The target is a type II toxin-antitoxin system VapC family toxin from Nostoc.

Target sequence: MGKLPSKGRLMSNLVTDTHALIWYLEDSSRLSPAANQAFEECERGEIVIYIPTICLVEIIYLQEKGRISADMKSQLDAALIAGNSGMILANLTDQVVTTSDGATK

Starting nanobody (VHH), numbered sequentially like the target: QVQLVESGGGSVQPGGSLRLSCVVSGYTFSELLVGWFRQVPGKGLEWVSGINGGDGSTYYADSVKGRFTISQDNAKNTVYLQMNSLKPEDTAMYYCAARPYFGTDPGDYRYWGKGTQVTVSS

Here is the predicted structure of the unmutated complex.
């Protein structure tokens, strides 16, 4: 069974938090240049970024309260579904720190 | 065992239409992102369209917006790609692929069909 070929993937895996993810999807200047570059590399399939499932819950909540764009979940899904994306929604409830912590608190 | 089985490919003239089907088994359909990819010999894979099996939201590459429509029938675990206004440059092997919406492994489409050929020529 075939799978989408990996492309130049670096050995580091990153974990995002909710604010960084939202700022990336909004193209916000509040996202640091380093974080923005990491997300862009991820969308090109060059690195992997894990998105804890709590981030999805928080995005849905903020969207329902009108505190972020009504299409934010759709933008996240577009990024996940695009062919080369290295973004993963992952249930990391007990072991968020098992992987290197470049982008999370 | 997860299986994706494509059908509906064939030959048409420019301007024609085809409808591809992808039947998904062995995984909870509502937990999948399902995509269509295409490949011209000697070129890389191109993502064409995708659908969220859970909420039915749809996504398209710019090259096919307005001409292709992805849809699903949840009762049949089937994804469709309606291809209208076909052009010679749409000629390719079309693959159905799926990835879990939630995952613990590095993010690739993990499950692939064998592909169905689409040929657009006069």
């Amino acid at each position: 069974m075939g799978k989408l070929p990996s492309k130049g993937r670096l050995m580091s895996n990153l974990v995002t938090d909710t604010h960084a993810l939202i700022w990336y999807l909004e193209d916000s200047s509040r996202l640091s240049p380093a974080a923005n570059q990491a997300f862009e590399e991820c969308e090109r399939g060059e690195i992997v970024i894990y998105i804890p499932t709590i981030c999805l819950v928080e995005i849905i909540y903020l969207q329902e309260k009108g505190r972020i764009s009504a299409d934010m979940k759709s933008q996240l899904d577009a990024a996940l579904i695009a062919g080369n994306s290295g973004m993963i929604l992952a249930n990391l409830t007990d072991q968020v720190v098992t992987t290197s912590d470049g982008a999370t608190k | 065992q997860v299986q994706l089985v494509e059908s509906g490919g064939g030959s048409v003239q420019p301007g024609g239409s085809l409808r591809l089907s992808c039947v998904v088994s062995g995984y909870t359909f509502s937990e999948l992102l399902v995509g269509w990819f295409r490949q011209v010999p000697g070129k890389g894979l191109e993502w064409v369209s995708g659908i969220n099996g859970g909420d039915g939201s749809t996504y398209y590459a710019d090259s096919v917006k307005g001409r292709f429509t992805i849809s699903q029938d949840n009762a049949k675990n089937t994804v469709y790609l309606q291809m209208n206004s076909l052009k010679p440059e749409d000629t390719a092997m079309y693959y159905c692929a799926a990835r879990p919406y939630f995952g613990t492994d590095p993010g690739d489409y993990r499950y692939w069909g064998k592909g169905t050929q689409v040929t657009v020529s006069s």

All structures here, and all verdicts on whether binding rises, falls or holds, are computed rather than measured.

## Mutant 1: Gly103

Q: In the binder's CDR3, Gly103 forms a backbone-to-backbone hydrogen bond with target Leu89. Is binding worse or better with p.Gly103Pro?

A: Far worse, by prediction, and no reliable complex emerges. Proline lacks a backbone NH and restricts the loop's shape, either of which could spoil the pairing with Leu89. The starting design remains the current lead.

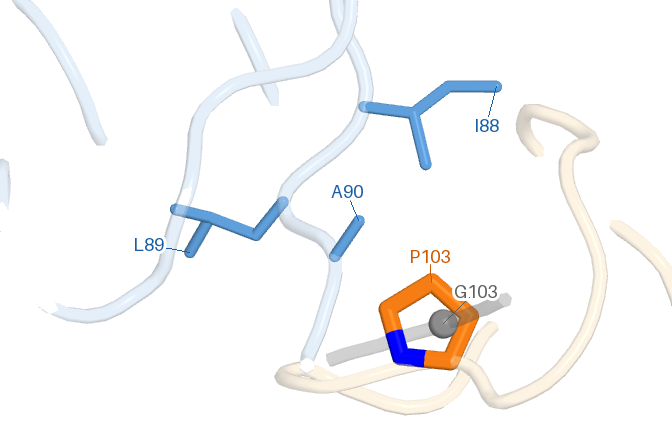
The p.Gly103Pro site, with the old residue gray, the new one orange, and target Ile88, Leu89 and Ala90 blue. Throughout, dashed lines are the polar contacts of just the one model drawn; the discussion ignores those that don't recur across predictions.

## Mutant 2: Asp55

Q: Asp55 in CDR2 forms a salt bridge with target Lys73 but lies near the like-charged target Asp77. How does p.Asp55Asn bind compared with the current lead?

A: It is predicted to bind more weakly. The neutral amide only grazes those residues, suggesting that the salt bridge is worth more than relief from the repulsion.

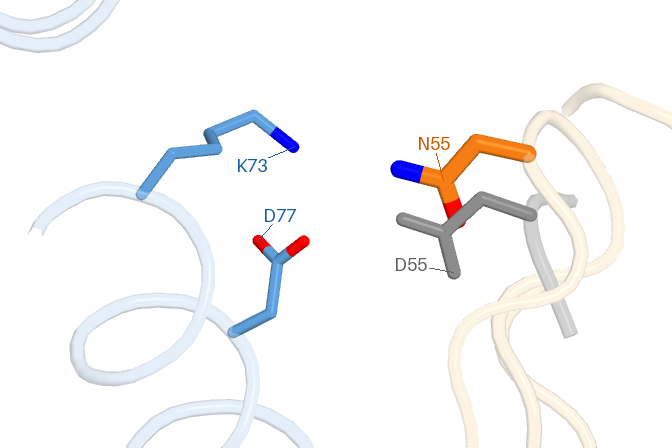
The p.Asp55Asn mutation beside target Lys73 and Asp77.

## Mutant 3: Gly50

Q: Gly50 in CDR2 just brushes target Ile81. Would I regret ordering p.Gly50Leu?

A: Probably; predicted binding gets much worse. The binder can no longer be placed with confidence, perhaps because a leucine finds no room beside the target helix.

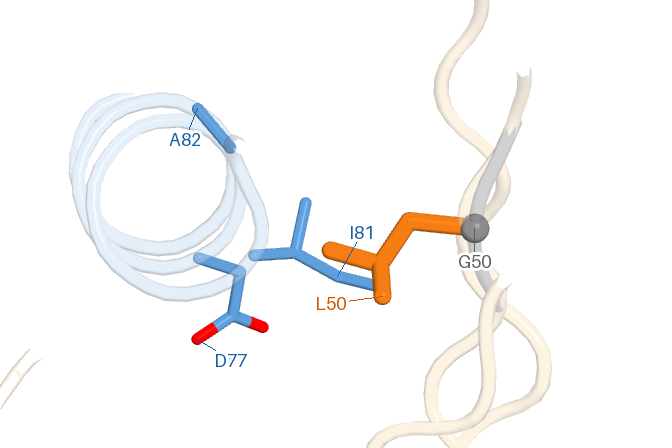
The p.Gly50Leu mutant laid onto the earlier pose, with target Asp77, Ile81 and Ala82.

## Mutant 4: Tyr101

Q: Tyr101 in CDR3 hydrogen-bonds to target Lys73 and Asp77 and rests against Asp77, Leu80 and Leu89. Does p.Tyr101Leu make binding worse or better?

A: Much worse in the model, with no dependable binding position. Leucine keeps hydrophobic character but has neither ring nor hydroxyl, so it probably cannot serve this partly charged patch.

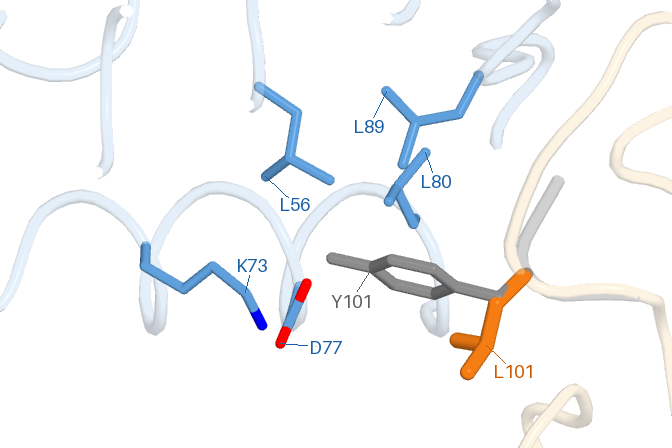
The p.Tyr101Leu mutant overlaid on the earlier pose, near target Lys73, Asp77, Leu80 and Leu89.

## Mutant 5: Asp105

Q: Asp105 in CDR3 has only glancing contact with target Tyr50 and Ile88. How does p.Asp105Val compare with the current lead?

A: It is expected to bind about as well. Valine merely skims target Ile88, so this side chain seems to contribute little. The current lead keeps its aspartate.

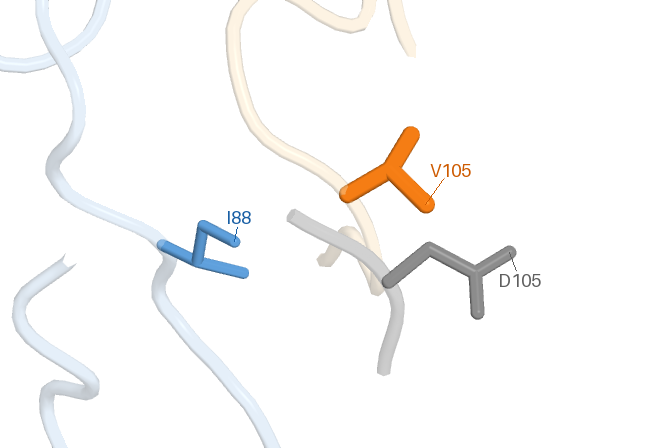
The p.Asp105Val mutation next to target Ile88.

## Mutant 6: Tyr101

Q: Binder Tyr101 offers hydrogen bonds to target Lys73 and Asp77, and a ring to target Leu80 and Leu89. Is p.Tyr101Phe an order I'd regret?

A: Probably; computed binding falls sharply, and the complex becomes uncertain. Only the hydroxyl is removed, which points to its hydrogen bonds as central to the interface.

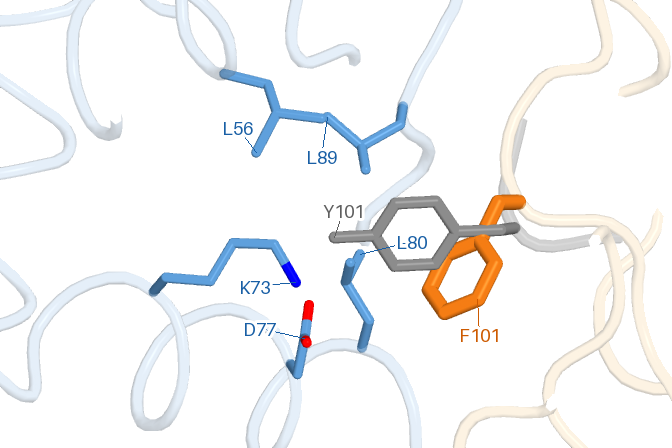
The p.Tyr101Phe mutant laid onto the earlier pose, with target Lys73, Asp77, Leu80 and Leu89.

## Mutant 7: Phe102

Q: Phe102 in CDR3 lies against target Thr53, Leu56 and Leu89. Is binding worse or better with p.Phe102Glu?

A: Worse, as predicted by the model. Glutamate hydrogen-bonds to target Thr53, and binder Tyr109 gains contact with target Gly83, but position 102 loses its leucine contacts. A charge probably suits this largely hydrophobic patch poorly.

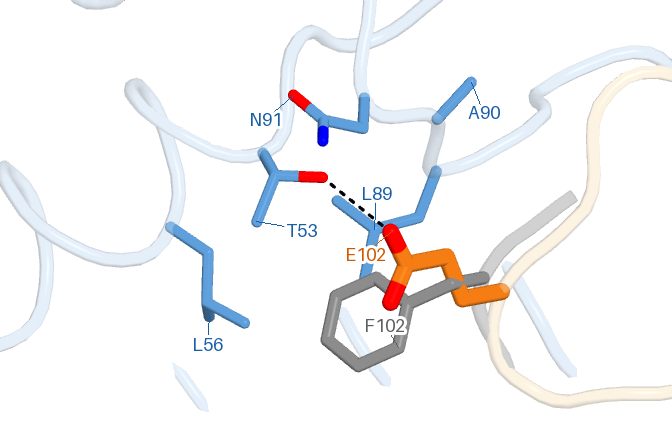
The p.Phe102Glu mutation among target Thr53, Leu56 and Leu89.

## Mutant 8: Gly103

Q: Binder Gly103 pairs with the backbone of target Leu89. How does p.Gly103Tyr bind relative to the current lead?

A: Far more weakly, the prediction says, and without a trustworthy arrangement of the two proteins. A large ring may be hard to accommodate where the backbones meet.

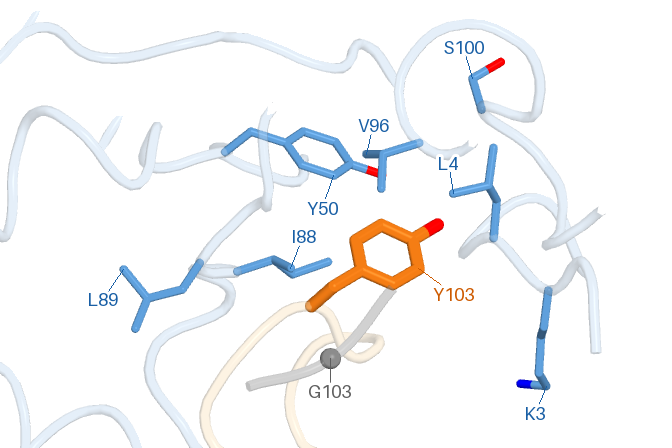
The p.Gly103Tyr mutation with target residues including Tyr50, Ile88 and Leu89.

## Mutant 9: Thr104

Q: Thr104 in CDR3 scarcely reaches target Tyr50 and Ile88. Would I be sorry to order p.Thr104Asn?

A: No, it improves predicted binding. Asparagine hydrogen-bonds to the backbone of target Asn91, plausibly because its amide reaches farther than threonine's hydroxyl. This mutant becomes the current lead.

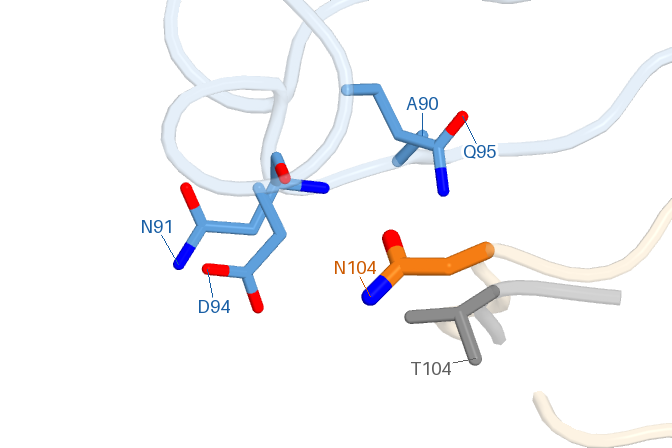
The p.Thr104Asn mutation near target Ala90, Asn91, Asp94 and Gln95.

## Mutant 10: Asn104

Q: Binder Asn104 now bonds to the backbone of target Asn91. Is binding worse or better with p.Asn104Asp?

A: Worse, by computation. Aspartate holds no consistent contact with the target. It resembles asparagine in shape but cannot donate a side-chain hydrogen bond, which is probably what this spot requires. Asn104 stays.

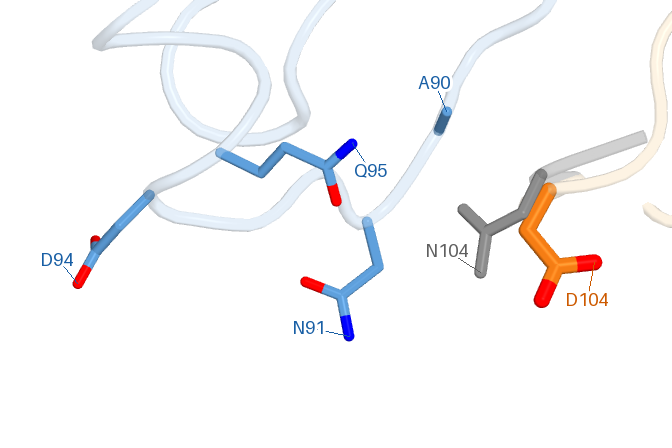
The p.Asn104Asp mutation near target Ala90, Asn91, Asp94 and Gln95.

## Mutant 11: Phe102

Q: The ring of binder Phe102 covers target Thr53, Leu56 and Leu89. How does p.Phe102Ile bind compared with the current lead?

A: It is predicted to bind more tightly. Isoleucine meets target Thr53, Leu89 and Ala90, while binder framework residues Phe37 and Trp47 lose contact with target Gly83. A compact, branched hydrophobe may fit beside the target strand better than a ring. The mutation is carried forward.

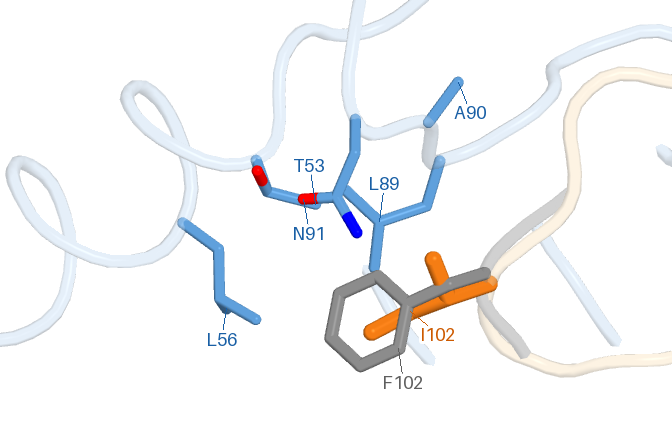
The p.Phe102Ile mutation among target Thr53, Leu56, Leu89 and Ala90.

## Mutant 12: Gly103

Q: Binder Gly103 still holds target Leu89 through its backbone. Is p.Gly103Ser something I'd regret ordering?

A: No, modelled binding improves. The backbone bond survives, and the bond from binder Asn104 to target Asn91 shows up anew. Serine adds no contact of its own, but may steady the loop while being small enough to fit. It joins Ile102 and Asn104 in the current lead.

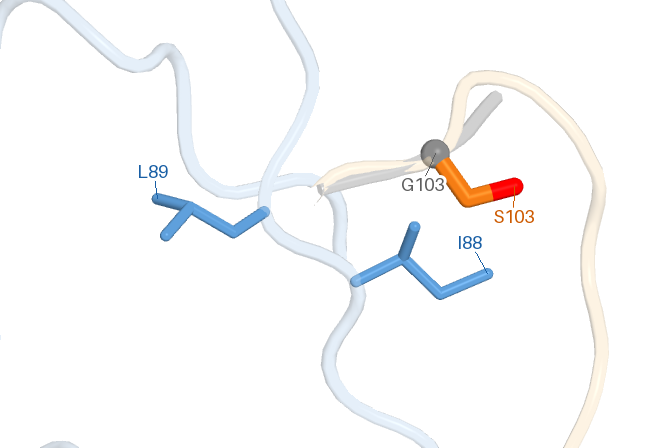
The p.Gly103Ser mutation alongside target Ile88 and Leu89.

## Mutant 13: Arg99

Q: Arg99 in CDR3 hydrogen-bonds to the backbone of target Leu80, Ser85 and Met87, and leans on Ser85. Does p.Arg99Lys leave binding worse or better?

A: Worse, in the prediction. Lysine retains only the bond to Leu80, although binder Phe37 regains target Gly83. Charge is unchanged, so arginine's advantage probably lies in its broad guanidinium group, which can engage several carbonyls at once.

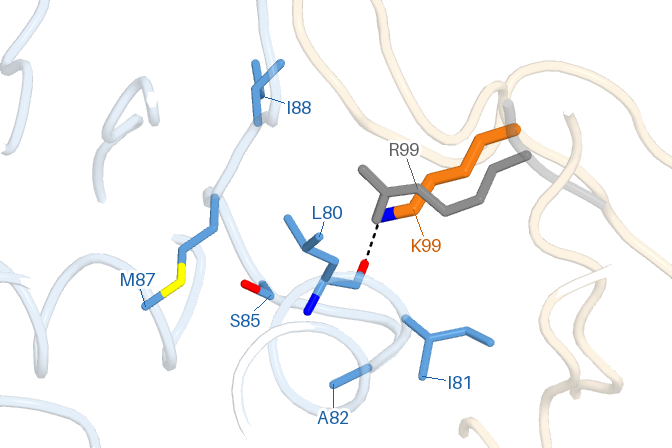
The p.Arg99Lys mutation facing target Leu80, Ser85 and Met87.

## Mutant 14: Leu33

Q: Leu33 in CDR1 nestles against target Leu80 and Ile81. How does p.Leu33Ser compare with the current lead?

A: Its predicted binding is far weaker, and its position on the target is unresolved. Small, polar serine likely leaves this hydrophobic face of the helix poorly covered.

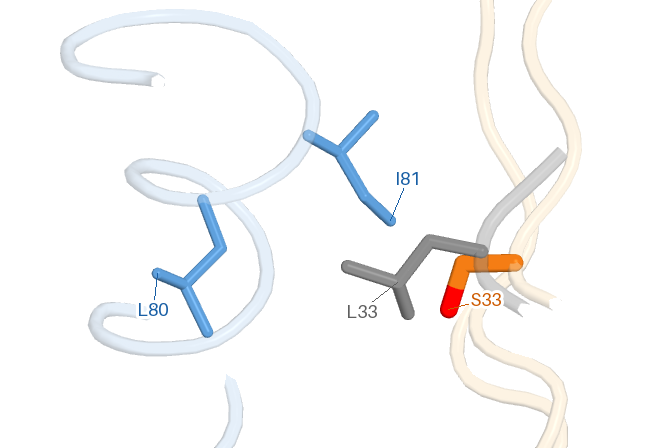
The p.Leu33Ser mutant overlaid on the earlier pose, with target Leu80 and Ile81.

## Mutant 15: Tyr59

Q: Tyr59 in CDR2 stretches along target Ser74, Asp77, Ala78 and Ile81. Would I regret choosing p.Tyr59Leu?

A: Probably; binding is predicted to be much worse. Leucine touches target Ala78, Ile81 and Ala82. Binder Tyr101 loses its bond to target Lys73, and binder Tyr109 its packing against Ile81, while binder Trp47 and Asp108 pick up target Gly83 and Ser6 respectively. The long, flat tyrosine may help seat the whole binder.

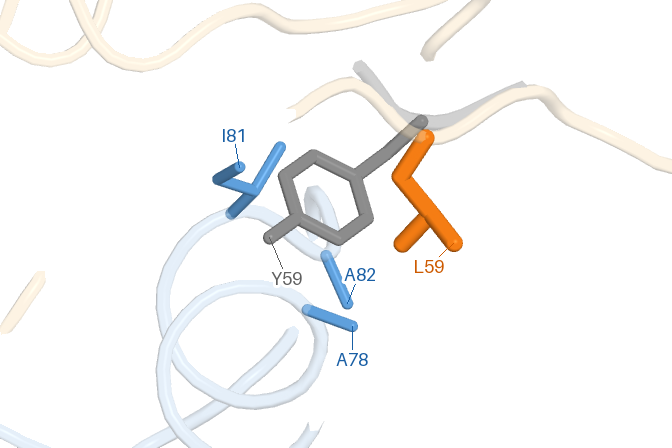
The p.Tyr59Leu site, with the old binder laid onto the new pose beside target Ala78, Ile81 and Ala82.

## Mutant 16: Ser103

Q: Binder Ser103 maintains the backbone pairing with target Leu89. Is binding worse or better with p.Ser103Asn?

A: Worse, according to the model. Asparagine keeps that pairing and adds a hydrogen bond to the backbone of target Asn91, so the contacts do not explain the loss. The position may simply prefer a smaller residue.

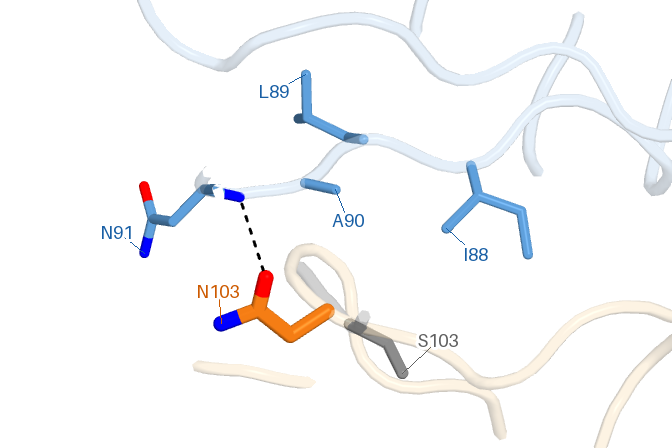
The p.Ser103Asn mutation alongside target Ile88, Leu89, Ala90 and Asn91.

## Mutant 17: Leu33

Q: Binder Leu33 sits on target Leu80 and Ile81. How does p.Leu33Asn bind relative to the current lead?

A: Much more weakly, by prediction, with no convincing complex. Asparagine is close to leucine in size but polar. Together with the serine result, this suggests that the position needs hydrophobic character.

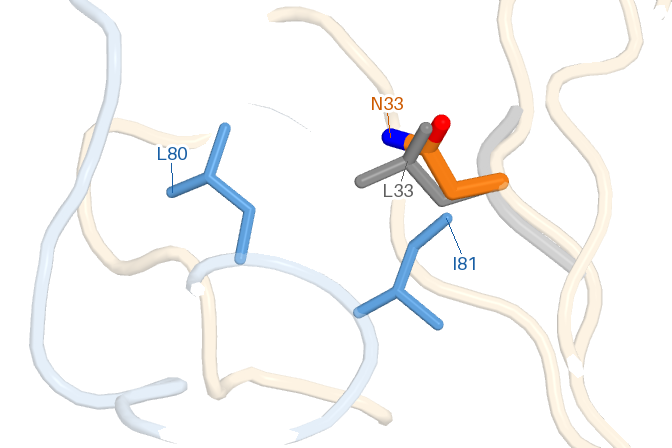
The p.Leu33Asn mutant laid onto the earlier pose, with target Leu80 and Ile81.

## Mutant 18: Asp108

Q: Asp108 in CDR3 hydrogen-bonds to Ser85 in a target loop. Would I regret ordering p.Asp108Leu?

A: Probably; expected binding drops steeply, and the binder has no well-defined placement. Leucine's side chain cannot accept that bond, and the aspartate may also help shape CDR3.

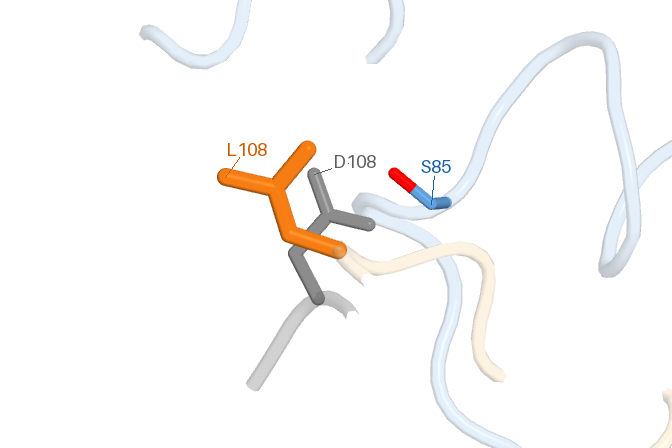
The p.Asp108Leu mutant overlaid on the earlier pose, beside target Ser85.

## Mutant 19: Tyr101

Q: Binder Tyr101 spans the target's charged Lys73 and Asp77 and nonpolar Leu80 and Leu89. Is binding worse or better with p.Tyr101Trp?

A: Far worse in the prediction, which yields no secure binding geometry. Tryptophan is bulkier, and its ring NH probably cannot stand in for the hydroxyl that leucine and phenylalanine also lack.

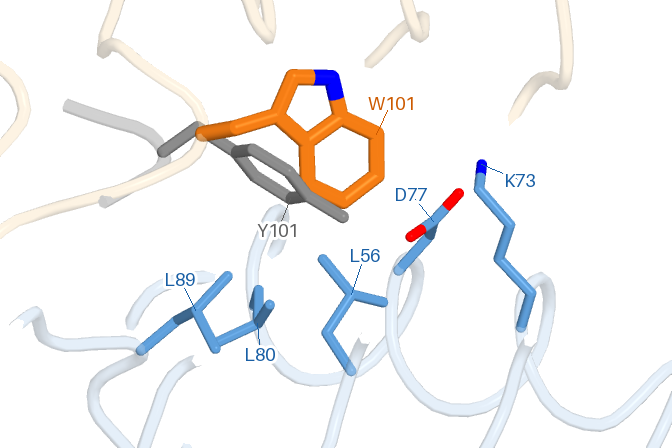
The p.Tyr101Trp mutation among target Leu56, Lys73, Asp77, Leu80 and Leu89.

## What the target wants

The best design carries p.Phe102Ile + p.Gly103Ser + p.Thr104Asn. It is predicted to bind far better than the starting design, with a confidently modelled interface.

Final sequence: QVQLVESGGGSVQPGGSLRLSCVVSGYTFSELLVGWFRQVPGKGLEWVSGINGGDGSTYYADSVKGRFTISQDNAKNTVYLQMNSLKPEDTAMYYCAARPYISNDPGDYRYWGKGTQVTVSS

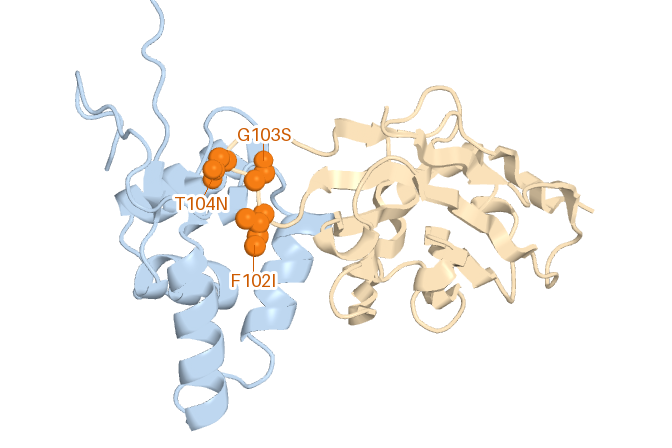
The whole final complex, with the target pale blue, the binder pale orange, and side chains that differ from the start as orange spheres.

The predictions favor a binder that grips both the target helix from Lys73 to Ala82 and the strand around Leu89. Against the helix, they favor hydrophobic binder Leu33 on target Leu80 and Ile81, aromatic binder Tyr59 along the helix face, and acidic binder Asp55 opposite target Lys73. Binder position 101 appears to need tyrosine itself, whose hydroxyl reaches target Lys73 and Asp77.

Along the strand and its flanking loops, they favor a CDR3 with arginine at 99 to bond the target backbone, a branched hydrophobe at 102, a small serine at 103 that preserves the backbone pairing, an amide donor at 104 for target Asn91, and aspartate at 108 for target Ser85. Binder position 105 tolerates valine without benefit.

In the binder, the predictions argue against polar residues at 33, bulk at 50, leucine at 59 or 108, acids at 102 or 104, and proline or larger side chains at 103. Even conservative swaps at 55, 99 and 101 lower predicted binding when they remove a salt bridge or hydrogen bond.